The target is a bacterial DUF1585 domain-containing protein.

Target sequence: MPLKDALVAAPQSDLNGLPATATAGVITSRQAARAFFIAGTNRAMFRFTLLNHLCLDLEQVKDTSRAADRVRQDIPRSPGGDSRLFLNNCVGCHAGMDPLVQAYAYYDYDEAAGRLLYTPDQVRPKYLINADNFKPGYVTPDDQWDNYWRAGPNALLGWDSALPGSGNGAKSLGVELANSQAFASCQAKKVFKAVCLREPVDSADHAQIAAMSDSFRANNYSLKRLFAESAVYCRGE

Starting nanobody, numbered sequentially along the chain: QVQLVESGGGLVQPGRSLRLSCAASGYNFDNSIMAWYRQAPGKQRELVASIIDEELIDYADSVKGRFTISRDNGKNTVYLQMNSLKPEDTAVYYCNVNLSDYWGQGTQVTVSS

This is the structural model for those sequences.
């Protein structure tokens, strides 16, 4: 099974008790759910997604060029009466992150049940956007997400222009992320490290990873080919 | 502490070329996002080009096909090759790491006849 299909198409509902429409591969697995959704820490889950699937940390993808029109209500705009804290320390991450993580708006981790809770059509309070943060009438009443990173400095992540750049729910967000160039490059780097048992260090290593990334995309995201190509390269050492 | 030092700017005639360099220190240059921004007088700073690696590069529409961003991780340096320069490219050019708040002095590029 190609890694892209495993990320977005795996039927996790049989394993974690969620409906098939609510599962999104690793993001909704039981171990990830417990580690990252406890007490509504969806920032942690999103950061996990970036690190593990796009090979980037949230601090690297800050974007202050975008108006903060979809920052969640639970992020204070003037903590202690001072908007400089929000503008200097928070908005760069949240302006892009919060529109994307709206995809998780129906999820919370239920400690008593030991699994992810899914409440369709009931946005968890931390994902509401209220009039205090936007002009009257703007409301995000569902799990509709937008990828604001398709414009501005994060356009370099190579988003697929054939996709709409928005959707509903974690599964469609997974499709958006998995079709990016950044995903393909990240998988190539991770396979290189796993097979060659070292970090890439020179221009030849980086060129090999770039070629593997291109091959991965061209060959239907085949992880098996990615391992094989890396093994051939490392054998010559 | 992060340090970014831009160089290579100058006064040139339209149609000519310049190559800007940014020497970076005080952070892990590998796997960083490097970018060039520019700011003309009275205007907001704007993104010109960005790079992670050979597969992850982006350009502003106004410079696409004329400018090329590249990096040399061995020298901790990012470059901007600017060809077919136009008066509209006149600005102070800044490099940036990881879309951060750290800015160097910049380097002035002036394109006029």
């Amino acid at each position: 099974m190609p890694l892209k299909d495993a990320l977005v198409a795996a039927p996790q509902s049989d394993l974690n008790g969620l409906p098939a429409t609510a599962t999104a591969g690793v993001i909704t697995s039981r171990q990830a759910a417990r580690a990252f959704f406890i007490a509504g820490t969806n920032r942690a889950m999103f950061r996990f997604t970036l690190l593990n699937h796009l090979c980037l940390d949230l601090e690297q993808v800050k974007d202050t060029s975008r108006a903060a029109d979809r920052v969640r209500q639970d992020i204070p705009r003037s903590p202690g009466g001072d908007s400089r804290l929000f503008l200097n320390n928070c908005v760069g991450c949240h302006a892009g992150m919060d529109p994307l993580v709206q995809a998780y708006a129906y999820y919370d981790y239920d400690e008593a049940a030991g699994r992810l809770l899914y409440t369709p059509d009931q946005v968890r309070p931390k994902y509401l956007i209220n009039a205090d943060n936007f002009k009257p009438g703007y409301v995000t009443p569902d799990d509709q997400w937008d990828n604001y990173w398709r414009a501005g400095p994060n356009a370099l992540l190579g988003w697929d222009s054939a996709l709409p750049g928005s959707g509903n729910g974690a599964k469609s967000l997974g499709v958006e992320l998995a079709n990016s160039q950044a995903f393909a490059s990240c998988q190539a780097k991770k396979v290189f490290k796993a097979v060659c048992l070292r970090e890439p260090v020179d221009s030849a290593d980086h060129a090999q990873i770039a070629a593997m990334s291109d091959s991965f995309r061209a060959n239907n995201y085949s992880l098996k080919r990615l391992f094989a190509e890396s093994a051939v390269y490392c054998r010559g050492e | 502490q992060v340090q970014l030092v831009e160089s290579g700017g100058g006064l040139v005639q339209p149609g000519r070329s310049l190559r800007l360099s940014c020497a970076a220190s005080g952070y892990n240059f590998d796997n960083s996002i490097m970018a060039w921004y520019r700011q003309a007088p009275g205007k907001q700073r704007e993104l010109v080009a960005s790079i992670i690696d050979e597969e992850l590069i982006d350009y502003a529409d106004s410079v696409k096909g004329r400018f090329t961003i590249s990096r040399d991780n061995g020298k901790n340096t990012v470059y901007l090759q600017m060809n077919s320069l136009k008066p509209e490219d006149t600005a102070v050019y800044y490099c940036n790491v990881n879309l951060s708040d750290y800015w160097g002095q910049g380097t002035q590029v002036t394109v006029s006849s």

All structures and changes in binding described here are predictions, not measurements.

What does N98M do in the nanobody's CDR3, where asparagine hydrogen-bonds to the target's Q60 and rests against it?

Result: The substitution is predicted to diminish binding sharply, and the mutant cannot be placed reliably on the target. Methionine lacks asparagine's amide, so the likely cost is the hydrogen bond.

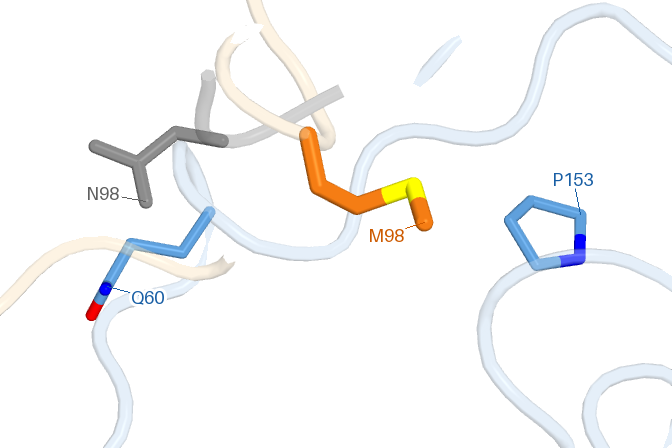
N98M laid onto the earlier pose near Q60 and P153, with the old side chain gray, the new one orange and target residues blue. These views use one predicted model apiece and draw its polar contacts as dashes; the text counts only contacts that most of the models share.

How does F29I fare in CDR1, where phenylalanine has no lasting contact with the target?

Result: Computed binding is essentially unchanged. Isoleucine makes no lasting contact either, although the nanobody's I33 slips off target L156. Either hydrophobic residue seems acceptable here.

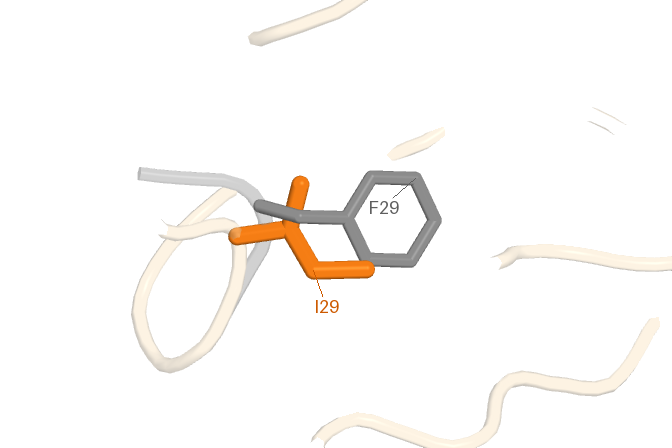
F29I, with no target residue close enough to draw.

What about L56N in CDR2, where the nanobody's leucine nestles against the target's helical residues L156, L157, Q181 and A182?

Result: This mutant is expected to be a much weaker binder, with no convincing pose. Asparagine is close to leucine in size but polar, which probably suits this largely hydrophobic patch poorly.

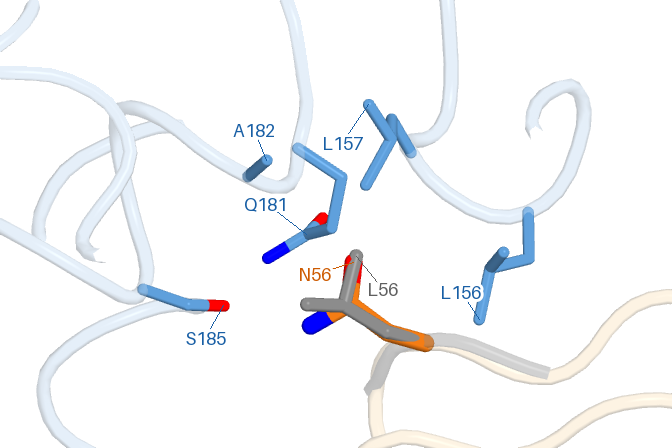
L56N laid onto the earlier pose, among target L156, L157, Q181, A182 and S185.

What happens with I33E in CDR1, where isoleucine lies against the target's L56 and L156?

Result: Computed binding goes down steeply, and the pose becomes uncertain. A carboxylate pressed against leucines would give up its water with no charged partner in return, a plausible reason for the drop.

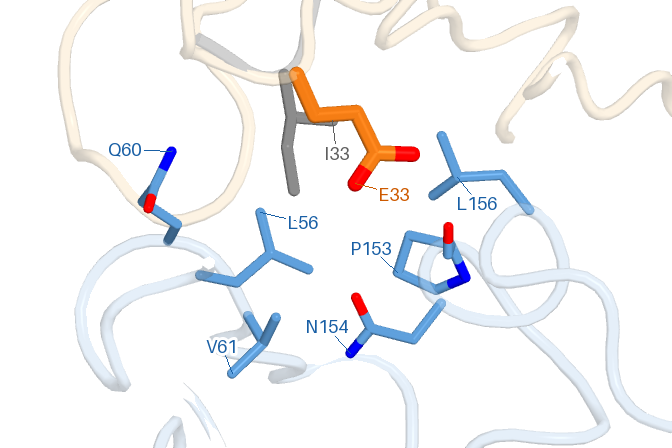
I33E laid onto the earlier pose, with nearby target residues including L56, Q60 and L156.

Does I57Y matter, at a CDR2 position where isoleucine only grazes target L156?

Result: It is predicted to boost binding, and this mutant becomes the running best. Tyrosine also just grazes L156, and the nanobody's neighboring L56 stops packing against that residue, so the contacts do not explain the gain.

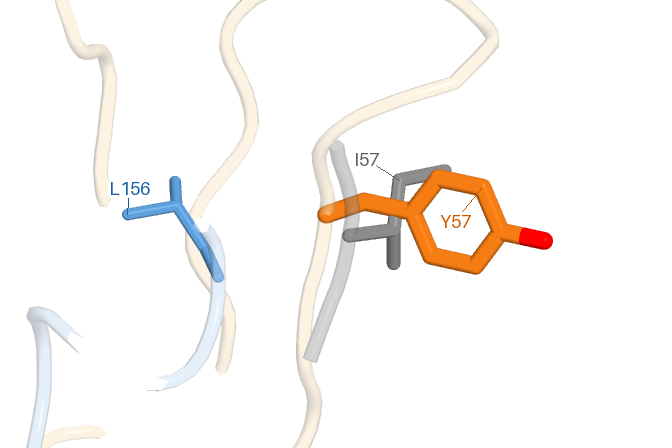
I57Y beside target L156.

What does Y57V do, putting a small branched side chain where tyrosine brushes target L156?

Result: Computed binding goes down, so tyrosine stays. Valine brushes L156 too, while the nanobody's E55 loses contact with target Q181. Isoleucine and valine both branch near the backbone and both trail tyrosine, so this position may act through the shape of CDR2.

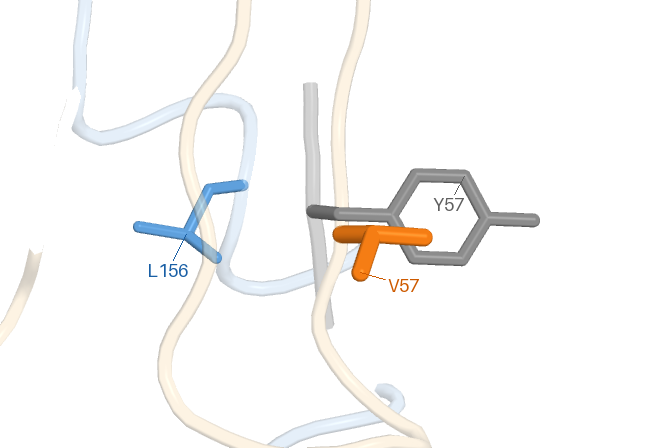
Y57V beside target L156.

How does D53Q fare in CDR2, where aspartate forms a salt bridge with the target's K189?

Result: The mutant is expected to be a weaker binder than the running best. Glutamine hydrogen-bonds to K189 and the backbone of target C55, and the nanobody shifts. Its E55 now pairs with K189 and engages H206, but its L47, E55 and L56 lose packing against P153, Q181 and L157, respectively. A neutral amide apparently cannot stand in for the charge.

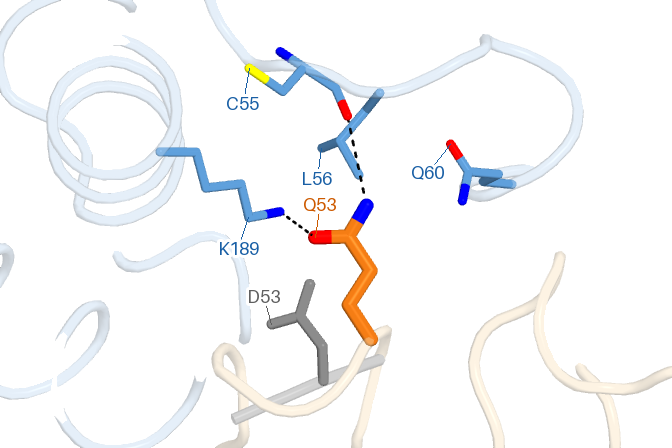
D53Q near target C55, L56, Q60 and K189, with the earlier nanobody laid onto the new pose.

What comes of D58Y, at the end of CDR2, where aspartate leans on target L156?

Result: Predicted binding holds about level, and the substitution is not kept. The ring covers both A155 and L156. The nanobody's L47 reaches G152, and its S50 and N98 hydrogen-bond to the target backbone at P153 and Q60, while E55 leaves Q181. More contacts need not mean a better design.

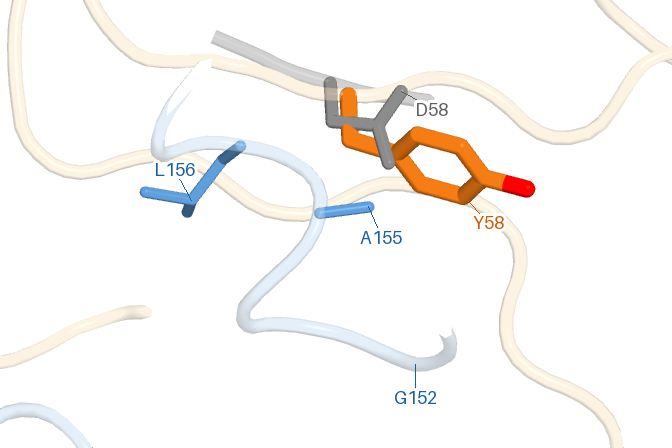
D58Y with target G152, A155 and L156.

And N31F in CDR1? In the running best, this asparagine hydrogen-bonds to target K189 and the backbone of C55, while its own backbone bonds to Q60.

Result: Computed binding hardly moves, so asparagine remains. Phenylalanine keeps only the backbone bond to Q60, and the nanobody's E55 trades Q181 for I209. The asparagine side chain's bonds seem dispensable, or else the new packing offsets their loss.

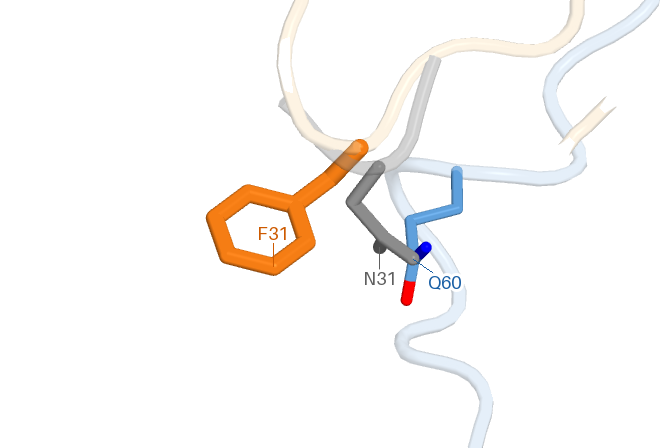
N31F near target Q60, with the earlier nanobody laid onto the new pose.

What does D53H do, placing an imidazole ring where aspartate pairs with target K189?

Result: It is predicted to impair binding severely, leaving no trustworthy pose. Histidine is bulkier and, like glutamine, has no negative charge, which reinforces the inference that this lysine needs an acidic partner at position 53.

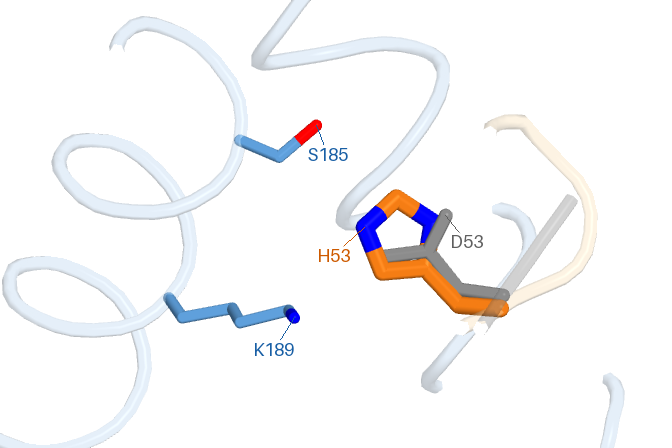
D53H laid onto the earlier pose, near target S185 and K189.

What follows from I52L in CDR2, which moves the branch point of a side chain resting on target L156?

Result: Computed binding goes up substantially, and the mutant, carrying I57Y + I52L, becomes the running best. Leucine still rests on L156, but the nanobody repositions. Its E55 gains a salt bridge to K189 and packs against I209 instead of Q181, its L47 reaches G152, and its N98 stops packing against Q60. Since the isomers are similarly hydrophobic, shape is the likely cause, perhaps letting CDR2 seat more snugly.

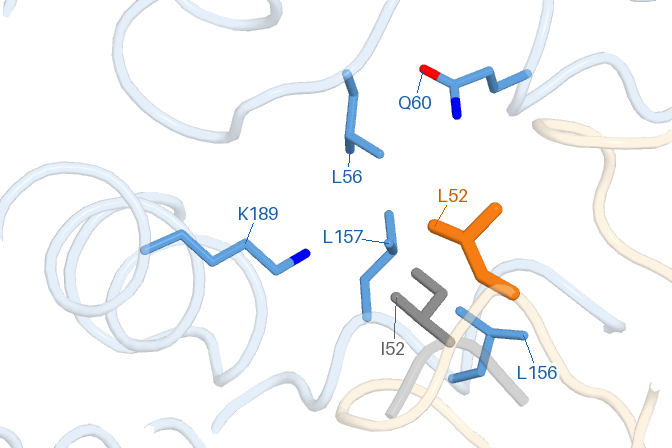
I52L with target L56, Q60, L156, L157 and K189.

How does S100E fare in CDR3, where serine skims target T64?

Result: No real change in binding is predicted, and serine stays. Glutamate forms a salt bridge with the target's loop residue K62, but water may compete well enough with this pair to cancel any benefit.

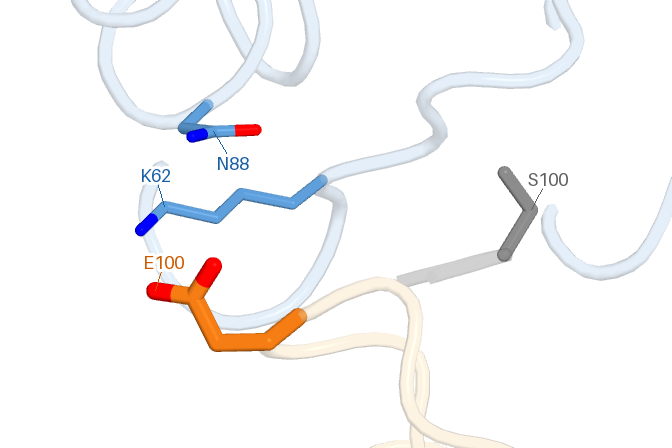
S100E near target K62 and N88, with the earlier nanobody laid onto the new pose.

What about I33W, which puts a large aromatic where the CDR1 isoleucine meets target L156?

Result: The mutant is expected to be a far weaker binder. The pose changes, tryptophan finds no stable contact, and the nanobody's L56 loses target L157. Together with I33E, this suggests a site that needs a side chain both nonpolar and compact.

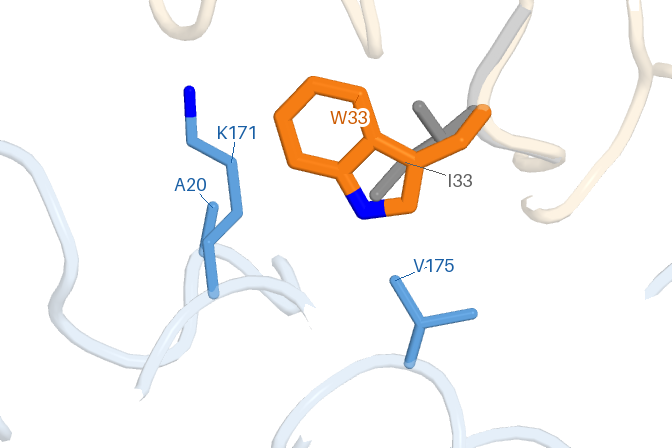
I33W with target A20, K171 and V175, and the earlier nanobody laid onto the new pose.

What does L56R do, where the nanobody's leucine now sits against target L157, Q181 and A182?

Result: Binding is predicted to diminish greatly. Arginine hydrogen-bonds to the target backbone at L54 and C55, but brings its positive charge close to K189. The nanobody's S50 gains contact with P153, while D53 loses its salt bridge and E55 leaves I209. As with asparagine, giving up hydrophobic packing is the probable problem, here compounded by repulsion.

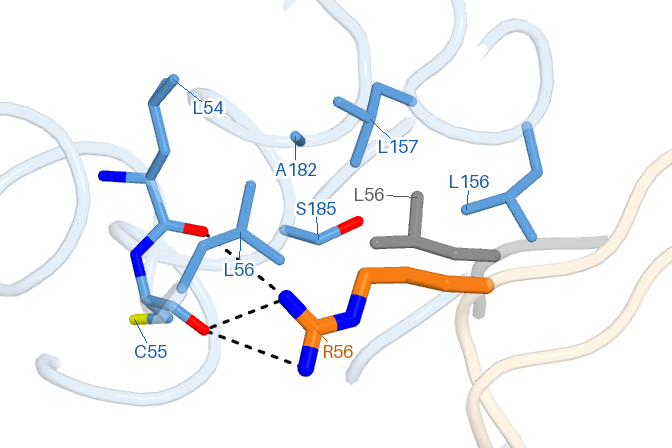
L56R among target residues including L54, C55, L156, L157 and A182.

The best design overall carries I52L + I57Y. It has a confidently modelled interface and is expected to be a much stronger binder than the starting nanobody.

Final sequence: QVQLVESGGGLVQPGRSLRLSCAASGYNFDNSIMAWYRQAPGKQRELVASILDEELYDYADSVKGRFTISRDNGKNTVYLQMNSLKPEDTAVYYCNVNLSDYWGQGTQVTVSS

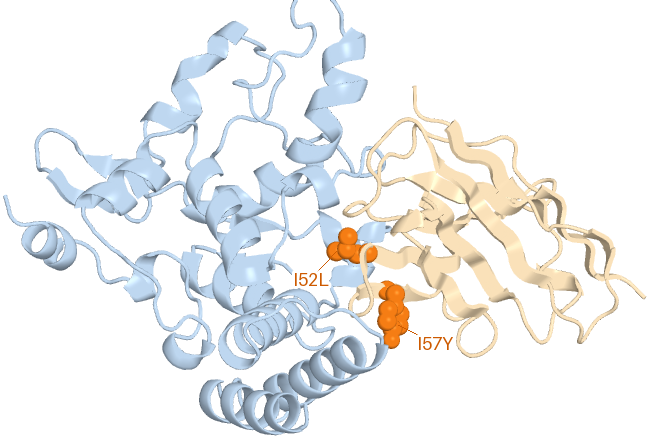
The final complex, with the target pale blue, the nanobody pale orange and the side chains that differ from the start as orange spheres.

The predictions favor medium-sized aliphatic side chains against the target's hydrophobic patch: the nanobody's I33 and L52 on L156, and its L56 on L157, Q181 and A182. Leucine is preferred to isoleucine at 52, and tyrosine to isoleucine or valine at 57, despite little direct contact there. Beside this patch, target K189 calls for negative charge, supplied by D53 and joined by E55. The nanobody's N31 backbone bonds to target Q60, and its L47 and L99 add contacts with P153 and K62.

The substitutions to avoid are charge or great bulk at nanobody position 33, polar or positive side chains at 56, and loss of the acid at 53. Asparagine also beats methionine at 98, though that comparison comes from the starting pose. Positions 29, 31, 58 and 100 tolerate the replacements tried, but the extra packing at 58 and the salt bridge at 100 bring no clear predicted gain.